# Shaping a minibinder against RNA pyrophosphohydrolase

The target is an RNA pyrophosphohydrolase from Alphaproteobacteria, a kind of enzyme that trims phosphates from the 5′ end of RNA. Its binding site spans helices, strands and loops, with charged residues around a hydrophobic patch.

Target sequence: MNDRQSETIRAKSIGAKSIRADDLPYRPCVGMMLLNHQGLVWTGKRIDTAALAWQMPQGGIDPGESPEQAALRELKEETGIDDVQILDQLAQPLFYDLPDELLGKAWKGRYRGQRVHWFAMRFLGDDQAIDLGGPHQEFSAWRWQEPAALPDHIVSFKRPMYEQVMAGFAHLLGPSG

Starting minibinder, 67 residues: QTAEDYYNFFKKRYGDDEEGLEIIKKIALIDPSFLDLLQEILKDDIENFTFSDIVEIVLKYRERLKQ

Structure prediction before any mutation:
Amino acid sequence: MNDRQSETIRAKSIGAKSIRADDLPYRPCVGMMLLNHQGLVWTGKRIDTAALAWQMPQGGIDPGESPEQAALRELKEETGIDDVQILDQLAQPLFYDLPDELLGKAWKGRYRGQRVHWFAMRFLGDDQAIDLGGPHQEFSAWRWQEPAALPDHIVSFKRPMYEQVMAGFAHLLGPSG
Amino acid sequence: QTAEDYYNFFKKRYGDDEEGLEIIKKIALIDPSFLDLLQEILKDDIENFTFSDIVEIVLKYRERLKQ
Repeated sequence: MNDRQSETIRAKSIGAKSIRADDLPYRPCVGMMLLNHQGLVWTGKRIDTAALAWQMPQGGIDPGESPEQAALRELKEETGIDDVQILDQLAQPLFYDLPDELLGKAWKGRYRGQRVHWFAMRFLGDDQAIDLGGPHQEFSAWRWQEPAALPDHIVSFKRPMYEQVMAGFAHLLGPSG
Repeated sequence: QTAEDYYNFFKKRYGDDEEGLEIIKKIALIDPSFLDLLQEILKDDIENFTFSDIVEIVLKYRERLKQ
């Protein structure tokens, strides 16, 4: 879509409104820090990026879902995992803003960024139950990763959020070693 | 992650627009994080963006960096 309409400039007093970030909501999302009984964190390698990075699962909240419902659904869809216990949730969601170049373009122009509700979970299942080939294949590979190394293996634009997640769940992460 | 990795990924995905691909490669040398973000966003919007649109976004970002 173009922002310039043939009628706007010549009409002078009948203008089209431009879209500004303050006029757009955040996209409601969830993120999941999944711990095994050894205290390692589940990460997956995304298939739709040139970056060599390992990410925790994340996805959008559907209309009518609570954040907790969305977290369990997205985890199952992306990893095949449903045998979990929710341990904690960050008291506040974390936010990511779109850069100006994508505002009004990304996500069909609907959102100024993402609002991410973060959950910590314990994996209760067997690693053989992990299945990346579900209906929404996001990841090509997965691994258990030391929590302390997690920010070093994520794409740099996500690193500040991951640092806040690690800090907010520090009680759950125990000694890294 | 090298600038060549970004060049090759975009070439495989969008084809052989060499002028546009060289622009992608230059940005990958300066700030690959913007390309990582762009790829994250485009995953959900692939049908809404041509490679020309992507290059235009990247050029706009490059101009902002100069200011």

The binder's helix 3 lies across target Y96, P99 and F157. Helix 1 meets the target loop around A50, and helix 4 sits beside target E101 and K105. All structures and outcomes here are computed predictions, with no experiment to confirm them. Each variant edits the running best, initially the starting design, and is compared with it.

## Helix 4 and the central helix

The first variant is Y6F/I57L/K60G. Binder Y6 rests on target A50, I57 on target E101, L102 and K105, and K60 on target E101, close to the like charge of K105. It ranks far worse. F6 and L57 keep the same partners, but G60 hardly reaches E101, and binder Q1 lets go of target A51 and L52. Glycine may also loosen helix 4.

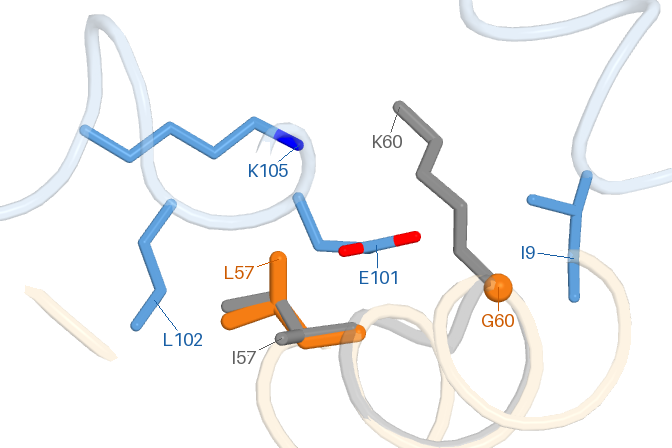
I57L and K60G near target E101, L102 and K105, with the old binder overlaid on the new pose: old side chains gray, new ones orange, target residues blue. Each close-up shows one of several predicted models, with close polar atoms joined by dashes; the text counts only contacts that most of the models share.

L37R/Y61R replaces a leucine lying against target Y96, P99 and F157, and a tyrosine against target E101. The ranking is about the same, so neither edit is kept. R37 trades Y96 for a hydrogen bond to the backbone of target D97, and R61 forms a salt bridge with E101. These polar gains may only repay the cost of partly burying charges.

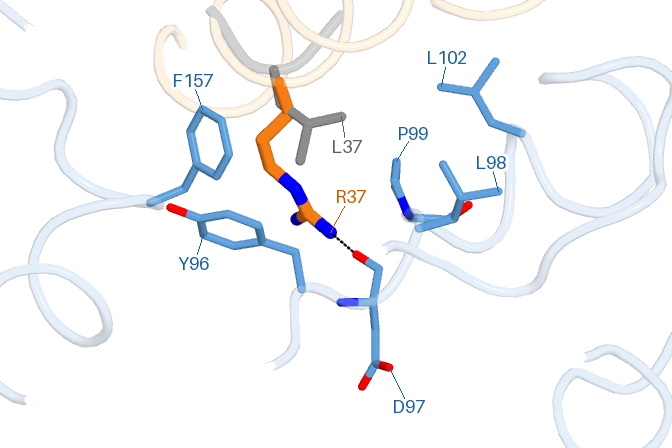
L37R among target Y96, D97, P99 and F157.

L37R/E40D/I57V combines that arginine with two shorter side chains. Binder E40 forms salt bridges with target R46 and K158 and touches F157, while I57 spans target E101, L102 and K105. This variant ranks better and becomes the running best. R37 again bonds to the D97 backbone, D40 keeps the bridges, and V57 touches only L102. Binder K43 and D44 also gain target Q58 and R27, respectively. The shorter acid may let helix 3 settle closer, though no edit is isolated.

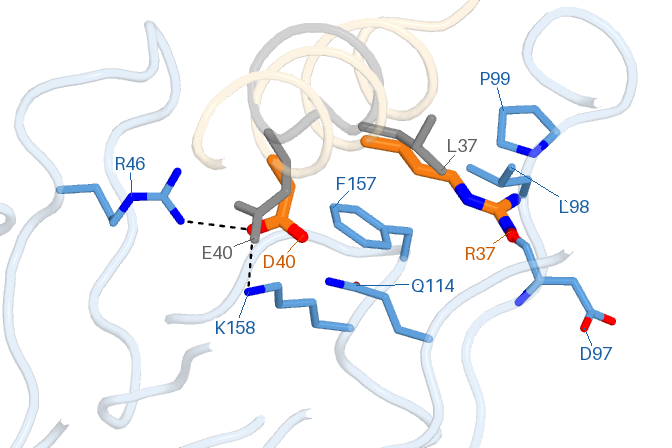
E40D and L37R with target R46, D97, F157 and K158.

## The flanking loops and the face of helix 3

Q1L/F49Y changes both flanks. Binder Q1 touches target A51 and hydrogen-bonds to the L52 backbone, while F49, in a loop, lies on target L102, K105 and A106. The pair ranks far worse. Y49 bonds to the K105 and A106 backbones but leaves L102, L1 loses L52, and binder Y6 and Q39 lose contacts with target A50. The new bonds apparently do not cover those losses.

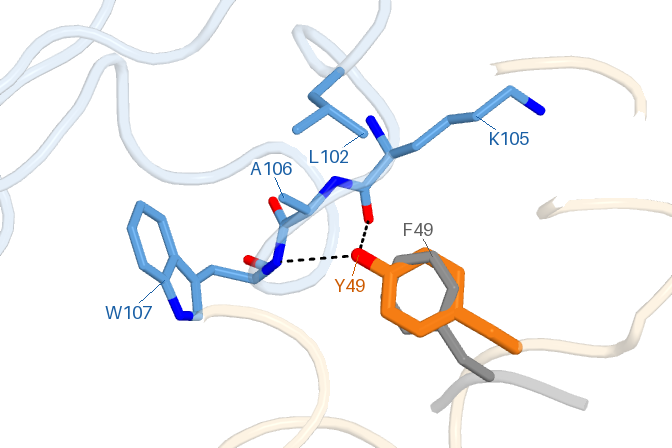
F49Y beside target L102, K105, A106 and W107.

In helix 3, F34V/L38A shrinks the residues covering target P99 and L102, respectively. It ranks far worse, and the prediction cannot place the binder reliably. Hydrophobic bulk at one or both positions probably helps seat the helix.

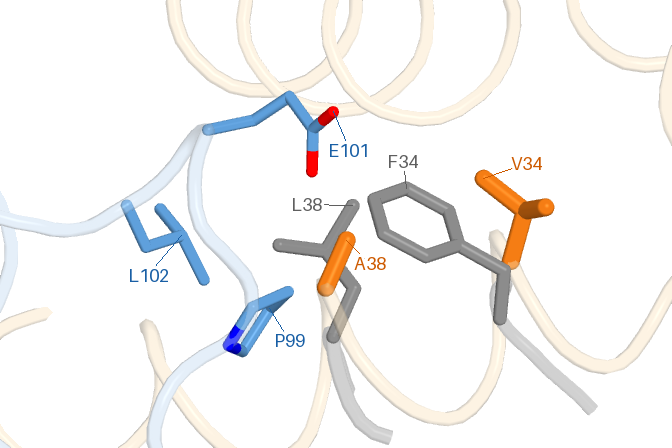
F34V and L38A, overlaid on the earlier pose, near target P99, E101 and L102.

Next is F9H/R37L/Q39K. F9 in helix 1 covers target D48, T49 and A50, R37 bonds to target D97, and Q39 bonds to target T49 and the A50 backbone. The result ranks far worse, with no dependable pose to inspect. Leucine at 37 is tolerated in the starting design, so the reversion alone is an incomplete explanation.

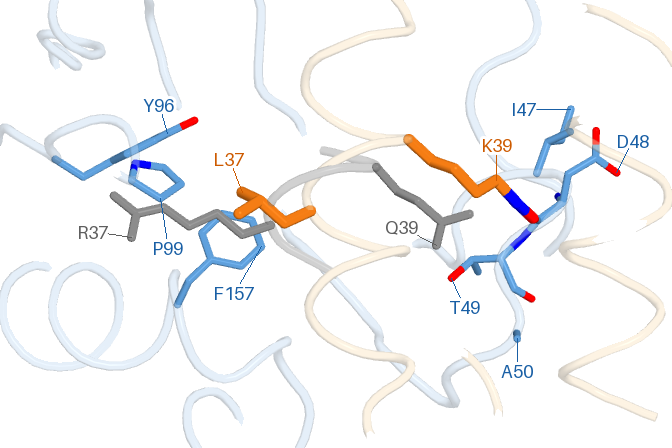
R37L and Q39K with target T49, A50, Y96, P99 and F157.

F9L/S33A/D40E alters the same phenylalanine, a serine hydrogen-bonded to target S156, and the aspartate bridging target R46 and K158. It too ranks far worse. L9 keeps its partners, and E40 keeps the bridges and adds a bond to target Q58. However, A33 cannot bond to S156, and binder Q39 and K43 lose their bonds to the target backbone. The longer acid may displace K43 from Q58.

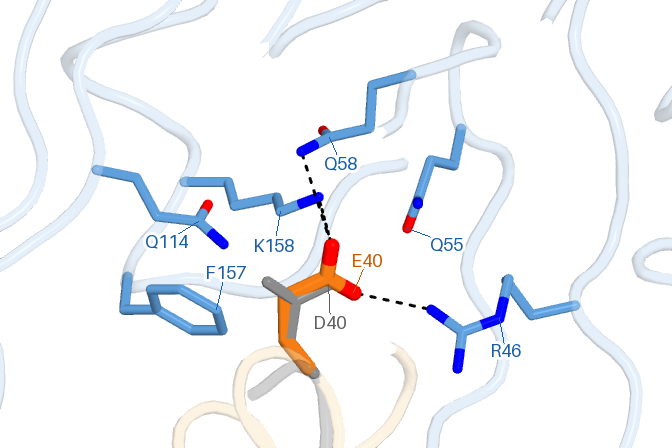
D40E among target R46, Q58, F157 and K158.

With F9L/S33N/D36K, the edits fall on F9 at the target's A50 loop, S33 at target S156, and D36 against target V155 and F157. This combination ranks far worse and leaves the binder's position uncertain. A lysine in the neighborhood of target K158 could be repelled, but there are no contacts to check.

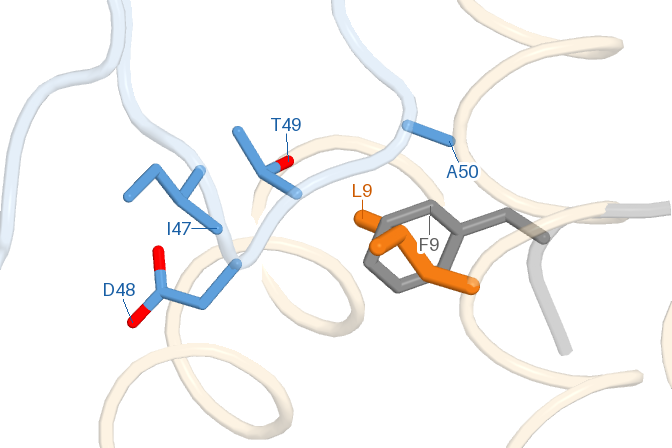
F9L, overlaid on the earlier pose, beside target D48, T49 and A50.

N8E/D40E/K60E introduces three glutamates. Binder N8 has no lasting target contact, D40 pairs with target R46 and K158, and K60 leans on target E101. The variant ranks far worse, and no trustworthy pose emerges. Repulsion between E60 and E101 is plausible, as is a poorer fit for the longer acid at 40.

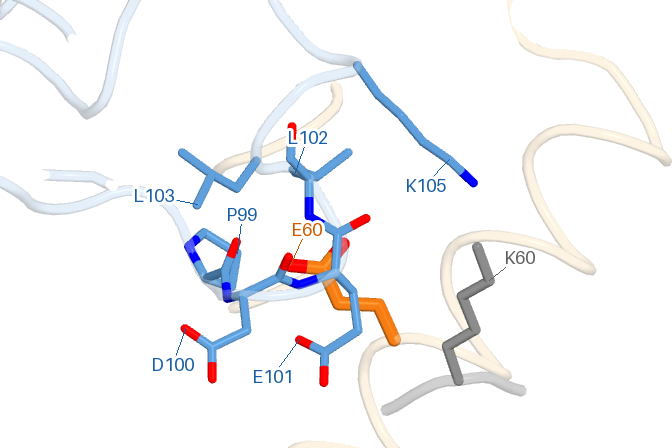
K60E, overlaid on the earlier pose, near target D100, E101 and K105.

Q1M/Q39W/F49M returns to the flanks, where Q1 meets target A51 and L52, Q39 bonds to target T49 and A50, and F49 covers target L102, K105 and A106. It ranks far worse. M1 loses L52, W39 bonds to the target D48 backbone instead, and M49 retains only L102. A flexible methionine may cover this surface less well than a ring, and tryptophan may be too bulky at 39.

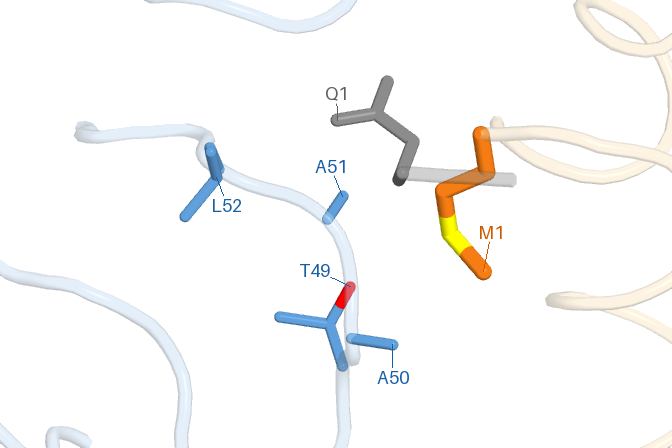
Q1M beside target T49, A50, A51 and L52.

## Around the target's D100 and E101

R37I/R64V removes two arginines, one bonded to the target D97 backbone and the other, in helix 4, salt-bridged to target E101. The design ranks far worse. I37 lies on target Y96, P99 and F157, and V64 still touches E101, but those polar links vanish, along with the bond from binder S33 to target S156. Hydrophobic contact alone seems a poor substitute.

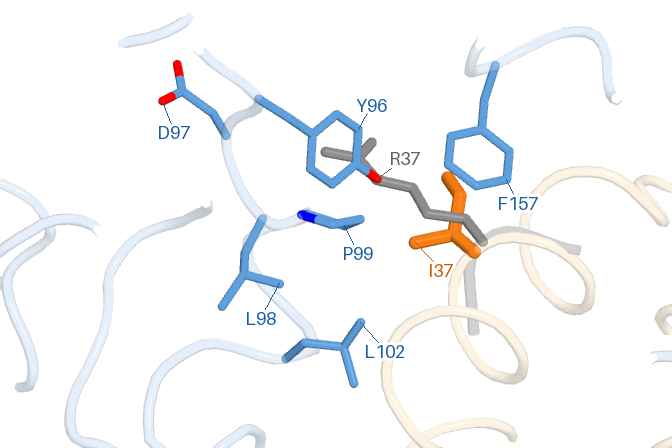
R37I among target Y96, D97, P99 and F157.

F49W/Y61R enlarges the ring on target L102, K105 and A106 and replaces the tyrosine on target E101. This pair ranks better, and both edits carry forward. W49 lies on K105 and A106, R61 forms a salt bridge with E101, and binder F34 now reaches E101 and L102. Since Y61R appeared earlier in a variant with no net gain, the tryptophan may matter more, but the backgrounds differ.

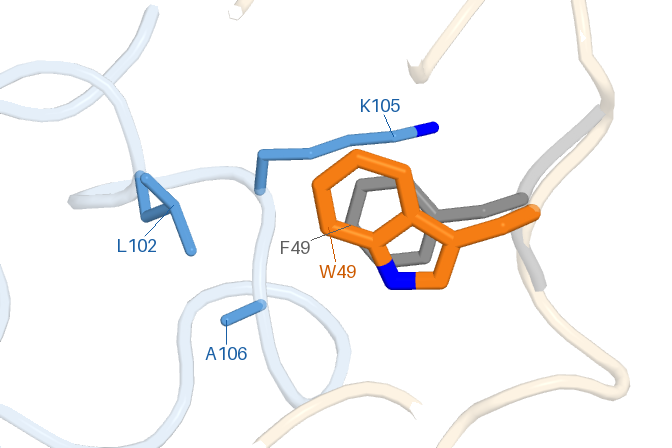
F49W against target L102, K105 and A106.

V57L/R64K makes conservative swaps in helix 4, where V57 now only grazes target E101 and R64 bridges target D100 and E101. It ranks worse. L57 gains contact with target E101, L102 and K105, yet K64 holds only D100, and binder W49 loses target A106. Arginine's broad charged tip probably spans the acids better, and leucine may nudge its neighbors aside.

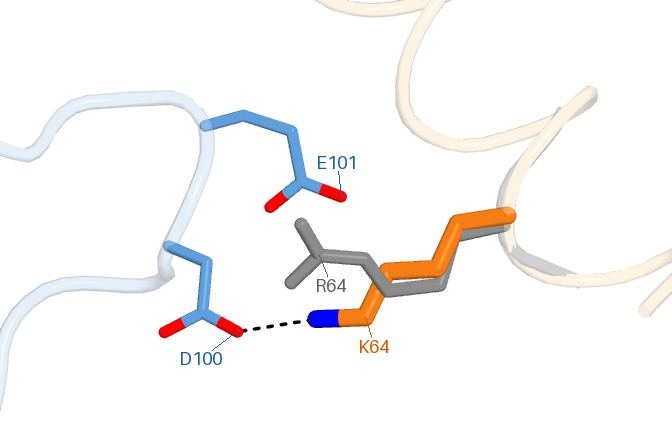
R64K beside target D100 and E101.

## From helix 3 through the loop to helix 4

Q39I/S52E/E56N replaces the glutamine bonded to target T49 and A50, plus two helix 4 residues without stable target contacts. The variant ranks better and is the new running best. I39 merely brushes target R46 and A50, E52 and N56 still have no steady partners, and binder N48 gains a bond to the target K105 backbone. These contacts do not readily explain the improvement.

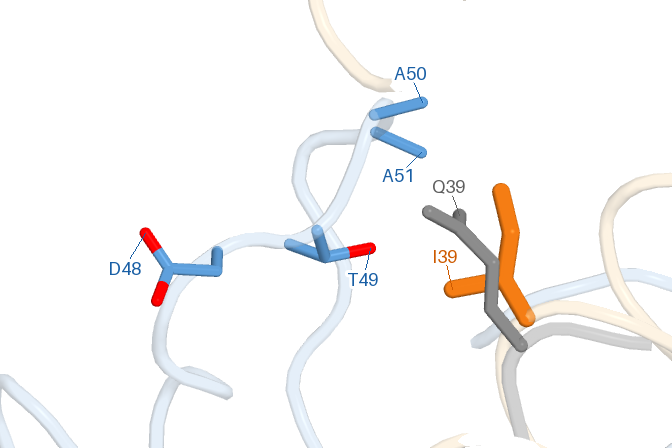
Q39I near target D48, T49, A50 and A51.

In K12N/W49N, asparagines replace a helix 1 lysine salt-bridged to target D48 and the tryptophan on target K105 and A106. This ranks far worse. N12 loses the bridge, N49 scarcely meets K105, and binder F34 slips off target L102. Losing the charge pair, the broad ring or both likely accounts for the drop.

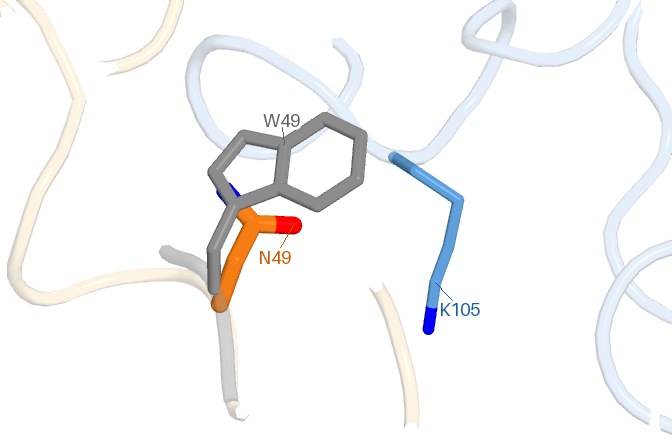
W49N beside target K105, with the old binder overlaid on the new pose.

I41F/R61P/R64N changes an isoleucine nestled against target L98 and W107, along with the arginines that together hold target D100 and E101. It ranks far worse, with no reliable placement of the binder. Proline probably disrupts helix 4, neutral residues cannot replace the salt bridges, and phenylalanine may crowd position 41.

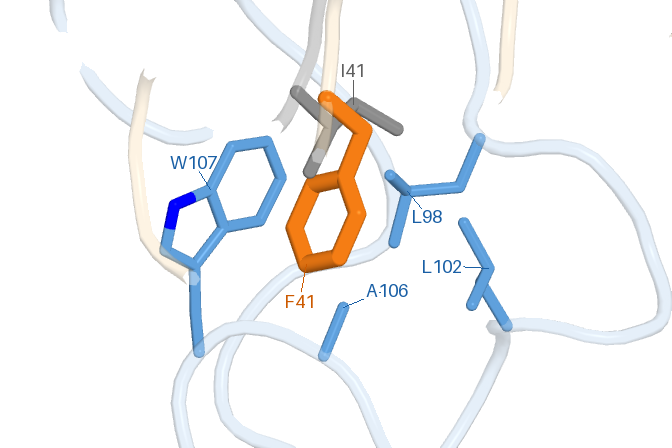
I41F among target L98, L102, A106 and W107.

## The whole interface

The best design overall carries L37R/Q39I/E40D/F49W/S52E/E56N/I57V/Y61R. It ranks far better than the start, and its interface is predicted with confidence.

Final sequence: QTAEDYYNFFKKRYGDDEEGLEIIKKIALIDPSFLDRLIDILKDDIENWTFEDIVNVVLKRRERLKQ

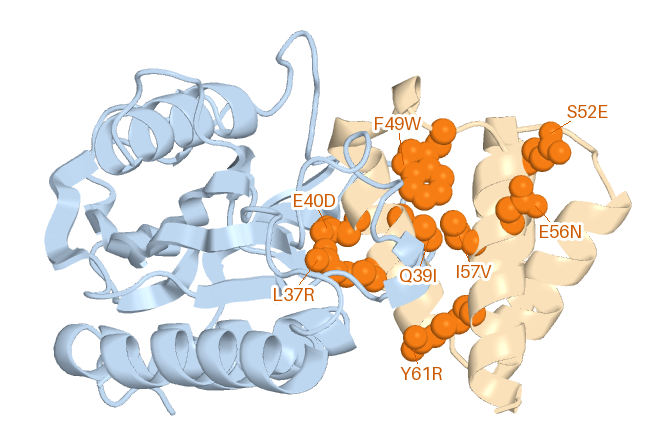
The final complex, with the target pale blue, the binder pale orange and side chains that differ from the start as orange spheres.

Because edits always come in groups, the preferences at single positions are inferences. The predictions favor a central helix with hydrophobic anchors: F34 on target P99 and L102, and I41 on target L98 and W107. Arginine suits position 37, where its long stem lies over target Y96, P99 and F157 and it now hydrogen-bonds to target Q114. At 40, they favor a short acid facing target R46 and K158.

Around that core, they favor complementary charges, with R61 and R64 toward the target's D100 and E101, and K12 toward target D48. They also favor tryptophan at 49 over target K105 and A106, a compact valine at 57, and keeping Q1 and F9 at the target's A50 loop.

The changes to avoid, by these predictions, are shrinking the hydrophobic residues at 34 and 38, lengthening the acid at 40, stripping positive charge from helix 4, and putting glycine or proline within that helix. An added hydrogen bond is no assurance of a better ranking when neighboring contacts are lost with it.